# Antibody Fv substitutions against a stress-response A/B barrel domain-containing protein

The target, a stress-response A/B barrel domain-containing protein from Hyphomicrobiales: MIRHIVFFTAKDEAGIDQIVEGLSILTSIPYARRLEIALNRKSDQLGNDIDVVVYGEFDSESDLAAYKSHDLYREAIRRVRPLRELRLAADYEPSTDVHFAGTSGVGQIARPRRPPGRG

The starting Fv, numbered sequentially along each chain: VH: QVQLQQSGPRLVRPSQTLSLTCAISGDSITKPGLTWSWIRQSPSRGLEWLGRTIAYVGGYNDYAVSVKSRITVNPDTSRNQFTLQLNSVTPEDTALYYCARINNLQGRSGGPFDYWGQGTLVTVSS VL: QSALTQPASVSGSPGQSITISCTGTSSDIGRYNHISWYQQHPDKAPKVLLYEVSKRASGVSSRFSGSKSGNTASLTISGLQAEDQADYHCSSFEGNEISVFGGGTKLTVL

Co-folded model of the target and the binder:
């Protein structure tokens, strides 16, 4: 499973609702196991610059690729691009291990430990 | 209050075109996050999705494989309605036809058919 | 033929709990969370009960609950009442079809 997370900032606060409306097109694309569009709660104490979040779950890279190449994805981008300032994306797999090197001496980040409060 | 009101003929001869209209009140057909479908029901097939229009994207349509060669679904944004045309009908197209709305307004995929029309029983016979 | 398999009928007595199954494949129910349940009384249009596997539509009693495991989705009705007697339909997203339905289940309240 691939988790696809995209952050958007608006050029203007008045455009945030229009960004959400444009991104709503993504919920009609068939390849995501789950897709959500949400406003940032802005409750973090260290940084609250992100306005809109897209969260998607995909069973495979081929599903994610099919989602991104869909005509509706292009239409969503066309509507959102003039309104957003930044788009930041990350893709990851929940089974990816993170190990701290102090336990085994191998040069890798230690085994899955999700840092507490991740997310 | 959102209502879907169906209209159209209830008897169609074989080889002709079945045409139905779904008029929407209480909401806009072009509201983002909403899509508009035709579904039919028969004793032998149960509920069967036929096709949709995504009116707020300017006429993007999807059709069920079983009817794709014969079906057209058209939005009419000026009248706040959408239509079904099913060409070359046979007695196997006899069914109770519904229009229905898919609601993804909460910003999530997986929205249901939350409002349905009253249904139109269409009989295809000579 | 329906893409999703439901039992043709189920029955229960008032106050009991019943479960209606909806079995698909890894290409629909096993893959997507786009799963809904509809109640249909005689001569009426279907009415949505649940969506996204387990979320209740507005105004739907908490006696209705949903889940899925593997390729099978389930609707559970607790505290069965006479007005629950109806047909029940499941639906799922499928990659080549936008929505596919089960064959329907007739619930009889004894």
């Amino acid at each position: 499973m691939i988790r696809h997370i995209v952050f958007f900032t608006a050029k203007d606060e008045a455009g945030i609702d229009q960004i959400v409306e444009g991104l709503s097109i993504l919920t009609s694309i068939p390849y995501a196991r789950r897709l959500e569009i949400a406003l940032n709660r802005k409750s973090d104490q260290l940084g609250n610059d992100i306005d809109v979040v897209v969260y998607g779950e995909f069973d495979s890279e081929s599903d994610l690729a099919a989602y991104k190449s869909h005509d509706l994805y292009r239409e969503a981008i066309r509507r959102v691009r003039p309104l957003r300032e930044l788009r930041l994306a990350a893709d990851y797999e929940p089974s990816t291990d993170v190990h701290f090197a102090g336990t085994s001496g191998v040069g890798q980040i230690a085994r899955p430990r999700r840092p507490p409060g991740r997310g | 209050q959102v209502q879907l009101q169906q209209s159209g003929p209830r008897l169609v001869r074989p080889s002709q075109t079945l045409s139905l209209t779904c008029a929407i009140s209480g909401d806009s057909i072009t509201k983002p996050g909403l899509t508009w479908s035709w579904i039919r029901q028969s004793p032998s097939r149960g509920l069967e999705w036929l096709g949709r229009t995504i009116a707020y994207v300017g006429g993007y349509n999807d059709y069920a494989v079983s009817v794709k060669s014969r079906i057209t679904v058209n939005p009419d944004t000026s009248r706040n309605q959408f239509t079904l045309q099913l060409n070359s009908v046979t007695p196997e197209d006899t069914a109770l036809y519904y229009c229905a709305r898919i609601n993804n307004l909460q910003g999530r995929s997986g929205g249901p058919f939350d409002y349905w029309g009253q249904g139109t029983l269409v009989t295809v016979s000579s | 033929q329906s893409a999703l398999t439901q039992p043709a009928s189920v029955s229960g007595s008032p106050g009991q709990s019943i479960t209606i199954s909806c079995t698909g494949t890894s290409s629909d129910i096993g893959r997507y969370n786009h799963i809904s349940w509809y109640q249909q009384h005689p001569d009426k249009a279907p009415k949505v009960l649940l969506y996204e596997v387990s979320k209740r539509a507005s105004g739907v009693s908490s006696r209705f609950s949903g889940s899925k495991s593997g390729n099978t989705a389930s609707l559970t009705i607790s505290g069965l009442q006479a007005e629950d007697q109806a047909d029940y339909h499941c639906s799922s997203f499928e990659g080549n079809e936008i929505s596919v339905f089960g064959g329907g289940t007739k619930l009889t309240v004894l």

All structures here were computed models, and all outcomes were predicted from them rather than measured.

## CDR-L3 and CDR-H2

The first mutant carried light-chain E94I, in CDR-L3, where the glutamate had no consistent contact with the target. It ranked about level with the starting design, which remained the incumbent. The isoleucine only grazed target P30, probably too lightly for the change from charged to nonpolar to matter.

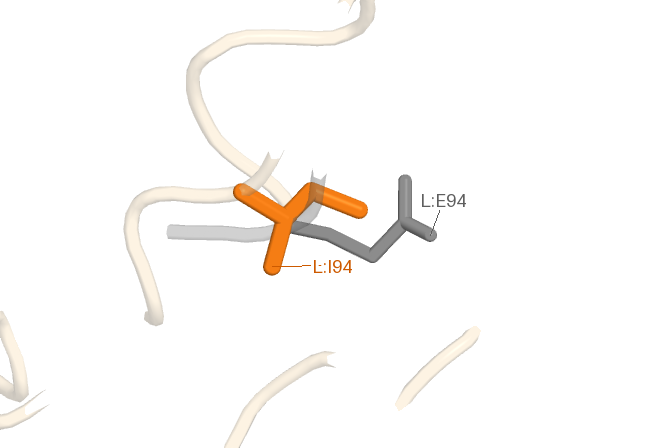
Light-chain E94I is shown with the old side chain in gray and the new in orange; target residues, blue in these close-ups, are here too distant to be drawn. Only one of the repeated predictions is pictured each time, with dashes for its possible hydrogen bonds; only those that persist from model to model count as bonds in the text.

Heavy-chain Y56F removed the hydroxyl from a CDR-H2 tyrosine that lay against target I25 and hydrogen-bonded through its backbone to target R79. The ranking was essentially unchanged, and the tyrosine stayed. Phenylalanine kept both contacts, neither of which required the hydroxyl.

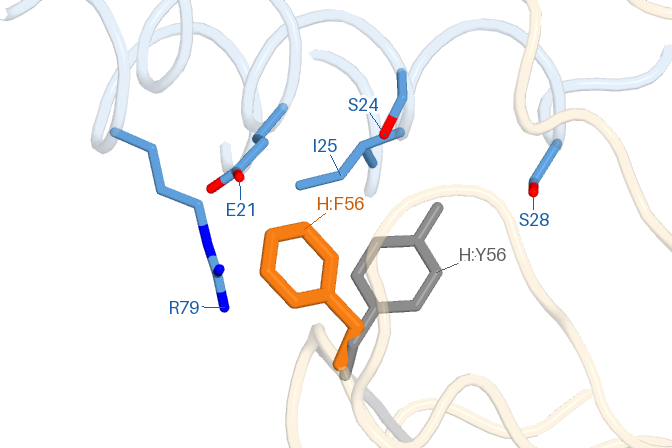
Heavy-chain Y56F is shown with target E21, S24, I25, S28 and R79.

Further along CDR-H2, heavy-chain Y60Q replaced a ring that rested on target H70 and L72. This mutant ranked far worse and was dropped. It could not be placed on the target with confidence, so its contacts were unknown. A flexible, polar glutamine was plausibly a poor replacement for a broad ring against leucine.

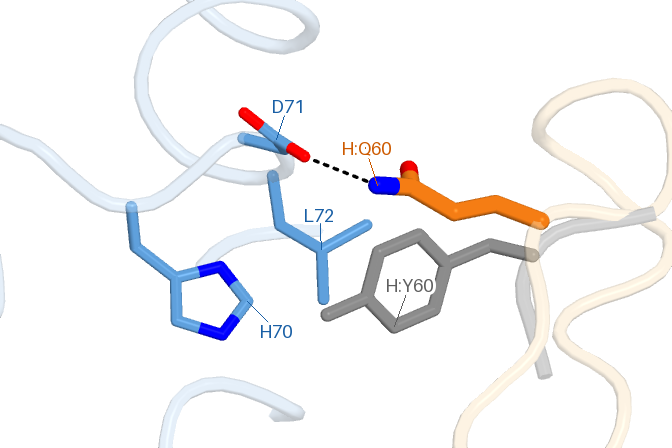
Heavy-chain Y60Q is shown with target H70, D71 and L72.

## The light-chain loops and heavy-chain position 60

Light-chain N33Y altered a CDR-L1 asparagine whose backbone hydrogen-bonded to that of target R33. It ranked better and became the incumbent. The tyrosine preserved that bond and also packed against target R33 and R34, on a strand. Arginine offers a long side chain with a flat end for a ring to lie against, and this added packing probably explained the gain.

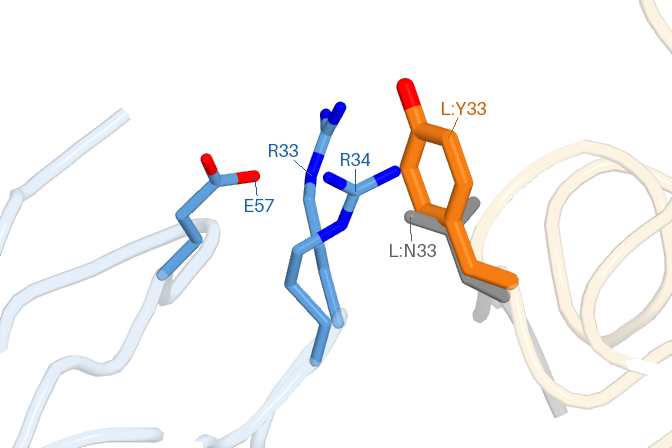
Light-chain N33Y is shown with target R33, R34 and E57.

The next mutant combined heavy-chain Y60T, at the tyrosine on target H70 and L72, with light-chain G95V, at a CDR-L3 glycine that brushed target P30. The pair ranked far worse than the incumbent and was discarded. No reliable complex emerged. The earlier glutamine result cast suspicion on losing the tyrosine, but the two substitutions were not separated.

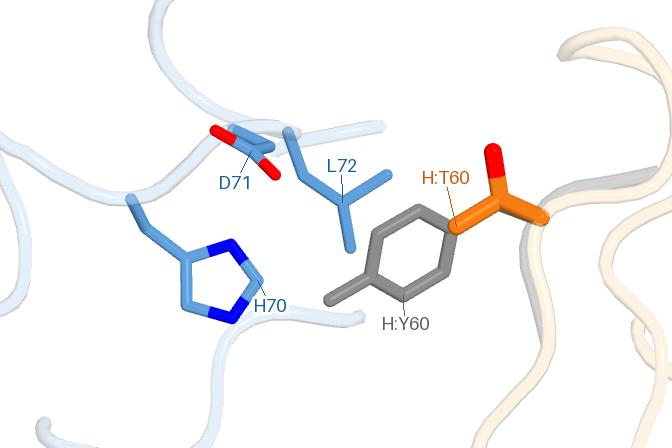
Heavy-chain Y60T, overlaid on the earlier design's pose, is shown with target H70, D71 and L72.

Light-chain G95F then put a ring in place of that same glycine beside target P30. The ranking hardly moved, so glycine was retained. The phenylalanine did pack against target Y31, and the contacts did not explain why this brought no benefit.

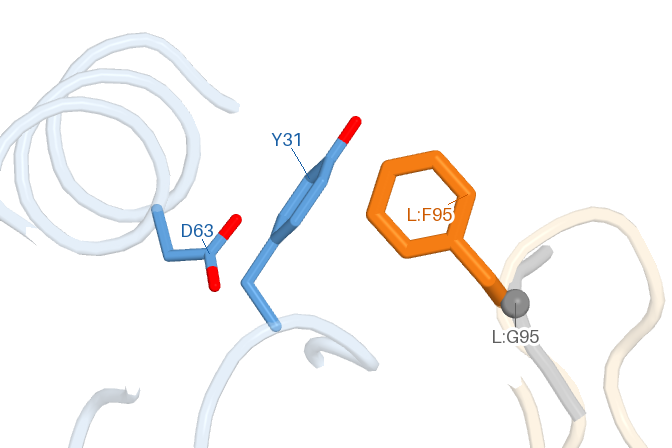
Light-chain G95F is shown with target Y31 and D63.

## CDR-L1 and CDR-H1

Light-chain Y33W enlarged the ring that lay on target R33 and R34, at the residue sharing a backbone hydrogen bond with R33. It ranked worse, and tyrosine stayed. Tryptophan still touched target R34 but lost both the packing and the bond with R33. Light-chain H34 also lost its hydrogen bond to the target R33 backbone, and heavy-chain S109 its packing on target L35. The bulkier ring may have pushed the loops out of alignment with the strand.

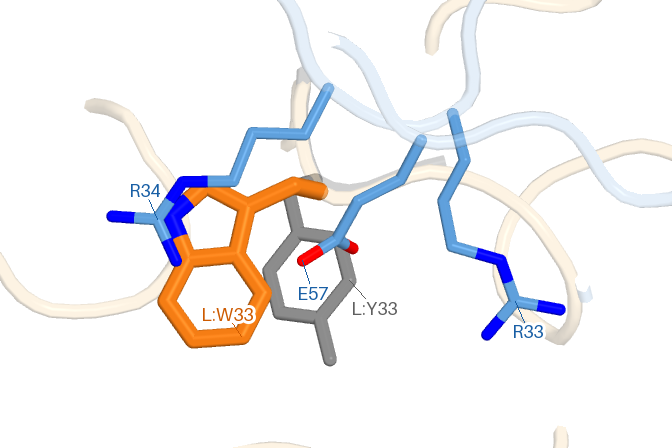
Light-chain Y33W is shown with target R33, R34 and E57.

In CDR-H1, heavy-chain G33H added a side chain where glycine had only skimmed target S24. The mutant ranked far worse and was set aside. Histidine made no more contact than glycine had, while backbone hydrogen bonds disappeared between heavy-chain G107 and target I37 and between light-chain Y33 and target R33. The polar ring apparently disturbed the fit without finding a surface to settle on.

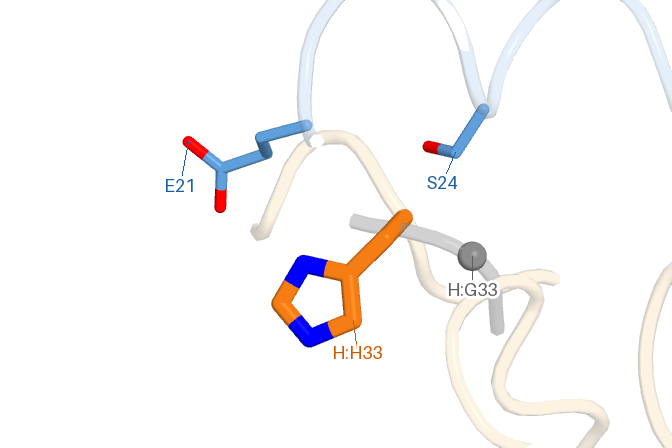
Heavy-chain G33H is shown with target E21 and S24.

Heavy-chain P32R and light-chain Y33M came together, replacing a CDR-H1 proline that touched target E21 and the tyrosine on target R33 and R34. They ranked far worse, and neither was kept. The pose was too uncertain for contacts to be read. Losing the proline's rigidity, the tyrosine's flat face or both could have been responsible.

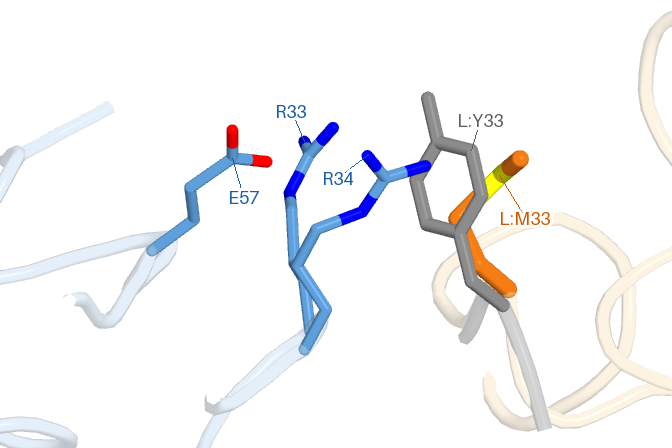
Light-chain Y33M, overlaid on the earlier design's pose, is shown with target R33, R34 and E57.

Heavy-chain G33F returned to the glycine that skimmed target S24. This mutant ranked far better and took over as the incumbent. Phenylalanine packed against target V20, S24 and T27 on a helix and I37 on a strand, although heavy-chain S109 gave up its packing on target L35. The ring seemed to fill a largely nonpolar patch between helix and strand, which would also explain why the more polar histidine had not settled there.

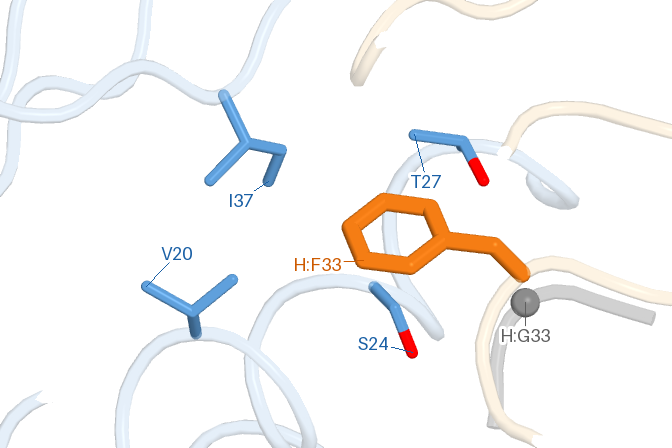
Heavy-chain G33F is shown with target V20, S24, T27 and I37.

Light-chain H34Y exchanged a CDR-L1 histidine that hydrogen-bonded to the backbone of target R33. The result was roughly a tie, leaving histidine in place. Tyrosine bonded instead to the backbone of target A32, R34 and L35 and packed against R33 and R34. The richer contacts did not translate into rank, perhaps because burying polar groups also costs them their bonds to water.

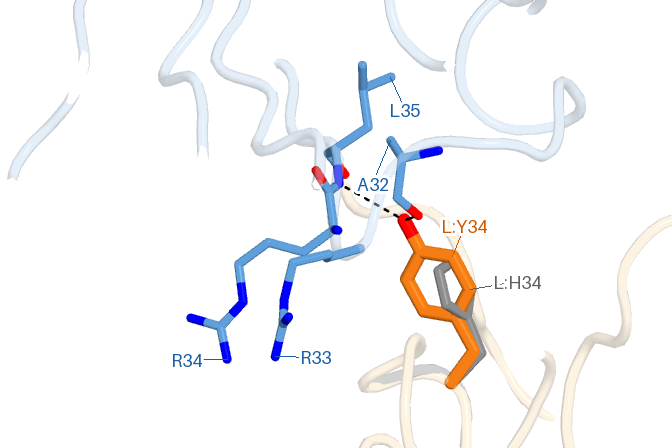
Light-chain H34Y is shown with target A32, R33, R34 and L35.

## CDR-H1 and CDR-H3 around target T27

Heavy-chain F33K was paired with heavy-chain S109N. The phenylalanine had covered target V20, S24, T27 and I37, while the CDR-H3 serine had touched target T27 and hydrogen-bonded to the target L35 backbone through both side chain and backbone. Ranking far worse, the mutant was rejected. Lysine reached only target S24. Asparagine kept the serine's contacts, adding packing on target L35 and a bond to the target A32 backbone, but light-chain Y32 came away from target A32 and light-chain H34 lost its bond to target R33. A charged side chain probably suited the nonpolar patch poorly, though this mutant alone could not apportion the loss.

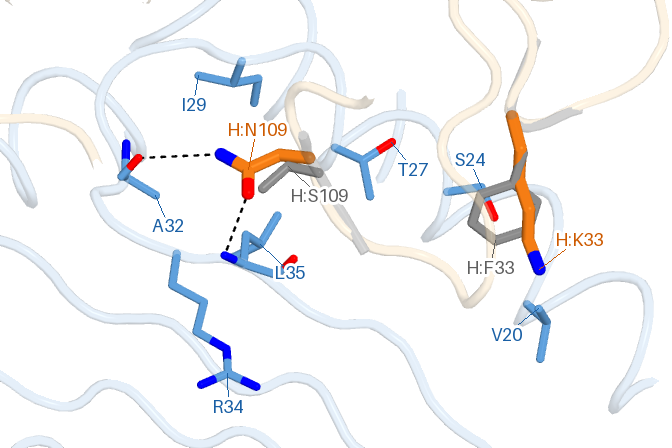
Heavy-chain F33K and S109N are shown with target V20, S24, T27, I29, A32, R34 and L35.

Heavy-chain S109N was then made alone, at the serine adjoining target T27 and L35. It ranked worse, so serine remained. Asparagine held the bonds to target L35 and packed against T27, R34 and L35, yet light-chain Y32 again lost its packing on target A32. The larger side chain may have crowded the neighboring light-chain loop. This milder decline suggested that heavy-chain F33K had done additional harm in the pair.

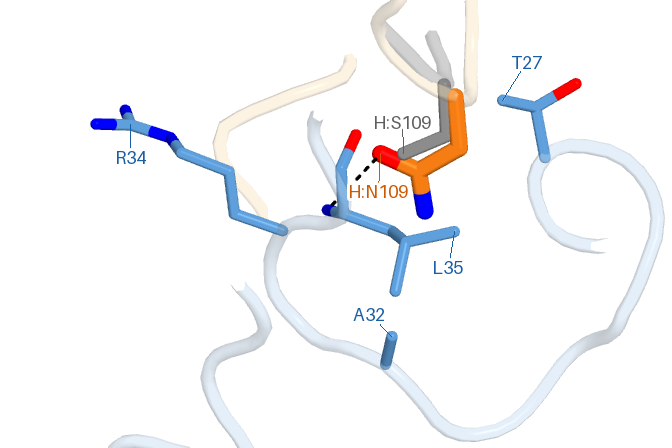
Heavy-chain S109N is shown with target T27, A32, R34 and L35.

## CDR-H2, CDR-L1 and CDR-L3

Heavy-chain Y60V put a small, branched side chain in place of the ring on target H70 and L72. It ranked far worse, and the incumbent stood. Valine touched only L72, and new packing between heavy-chain R52 and target S28 evidently did not compensate. Taken with the glutamine and threonine mutants, this suggested that the position needed the tyrosine's size and shape as well as nonpolar character.

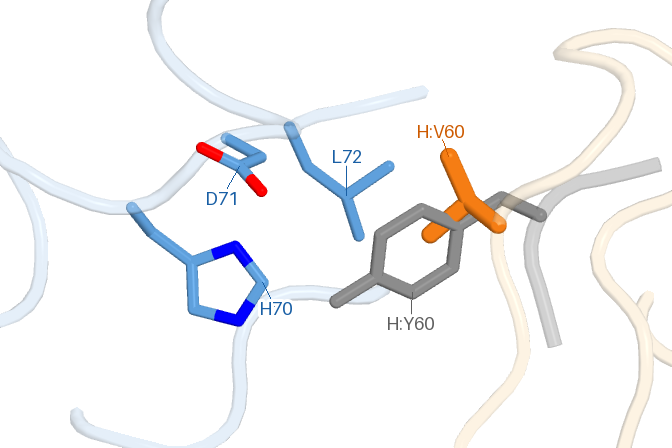
Heavy-chain Y60V is shown with target H70, D71 and L72.

Light-chain Y33K replaced the tyrosine that, in this incumbent, lay on target R34 and shared a backbone hydrogen bond with target R33. The mutant ranked far worse and was not carried forward. Lysine scarcely reached R33. CDR-H3 was affected too: heavy-chain G107 lost its bond to target I37, and heavy-chain R108 and S109 lost their packing on target E36 and T27 respectively, though S109 gained a bond to the T27 backbone. Repulsion between lysine and the target's arginines was a likely cause.

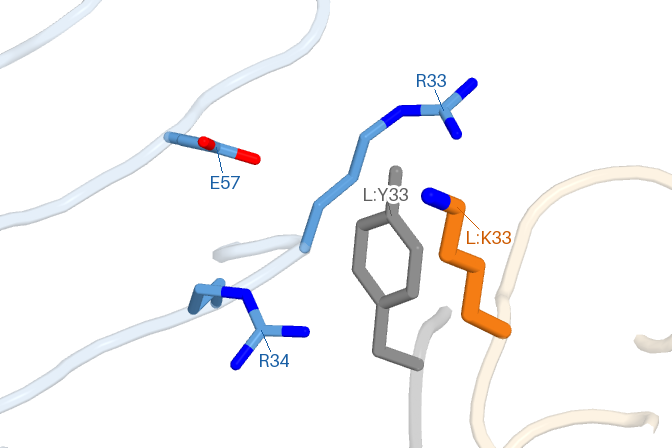
Light-chain Y33K is shown with target R33, R34 and E57.

Light-chain E94I and G95P changed adjacent CDR-L3 residues, neither of which steadily touched the target in the incumbent. Together they ranked better, and both were adopted. Proline packed against target P30 and Y31, while isoleucine only grazed P30. New hydrogen bonds also linked heavy-chain Y56 to target R79 and the E21 backbone, and light-chain Y33 to target R33. Since E94I alone and G95F had each been neutral in earlier designs, stiffening of the loop by proline was a plausible explanation. Proline was never tested alone, however, so the gain belonged to the pair.

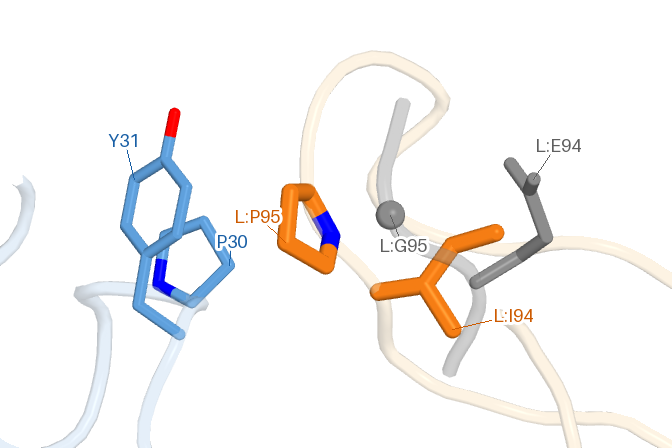
Light-chain E94I and G95P are shown with target P30 and Y31.

## The interface as a whole

The best design overall carried heavy-chain G33F and light-chain N33Y, E94I and G95P. It ranked far better than the start, and its interface was predicted with confidence.

Its sequence: VH: QVQLQQSGPRLVRPSQTLSLTCAISGDSITKPFLTWSWIRQSPSRGLEWLGRTIAYVGGYNDYAVSVKSRITVNPDTSRNQFTLQLNSVTPEDTALYYCARINNLQGRSGGPFDYWGQGTLVTVSS VL: QSALTQPASVSGSPGQSITISCTGTSSDIGRYYHISWYQQHPDKAPKVLLYEVSKRASGVSSRFSGSKSGNTASLTISGLQAEDQADYHCSSFIPNEISVFGGGTKLTVL

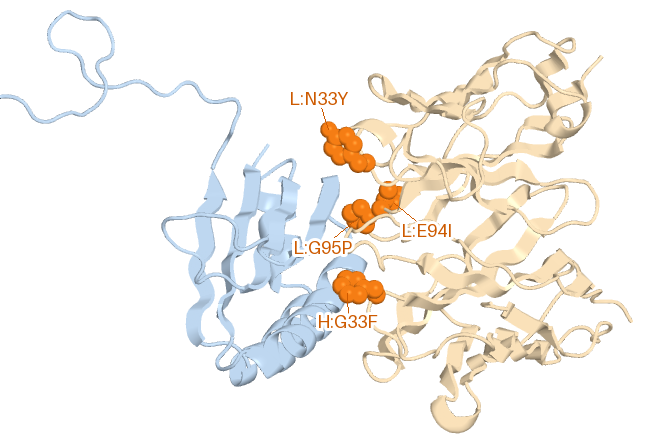
The whole final complex is shown with the target in pale blue, the binder in pale orange and the side chains that differ from the start as orange spheres.

The predictions favored aromatic side chains at three positions: phenylalanine at heavy-chain 33 against target V20, S24, T27 and I37; tyrosine at heavy-chain 60 against target L72; and tyrosine at light-chain 33 against target R33 and R34. They also favored keeping the backbone hydrogen bonds from light-chain Y33 and heavy-chain S109 and G107 to target R33, L35 and I37 respectively, with the small serine preferred over asparagine. Near target P30 and Y31, they preferred light-chain I94 and P95 together.

The modeled outcomes argued against smaller, nonaromatic residues at heavy-chain 60, polar or charged ones at heavy-chain 33, and a positive charge or oversized ring at light-chain 33. Extra contacts did not by themselves raise the rank, so a new side chain was best judged by its fit to the local surface and by what happened to the hydrogen bonds along the target's strand.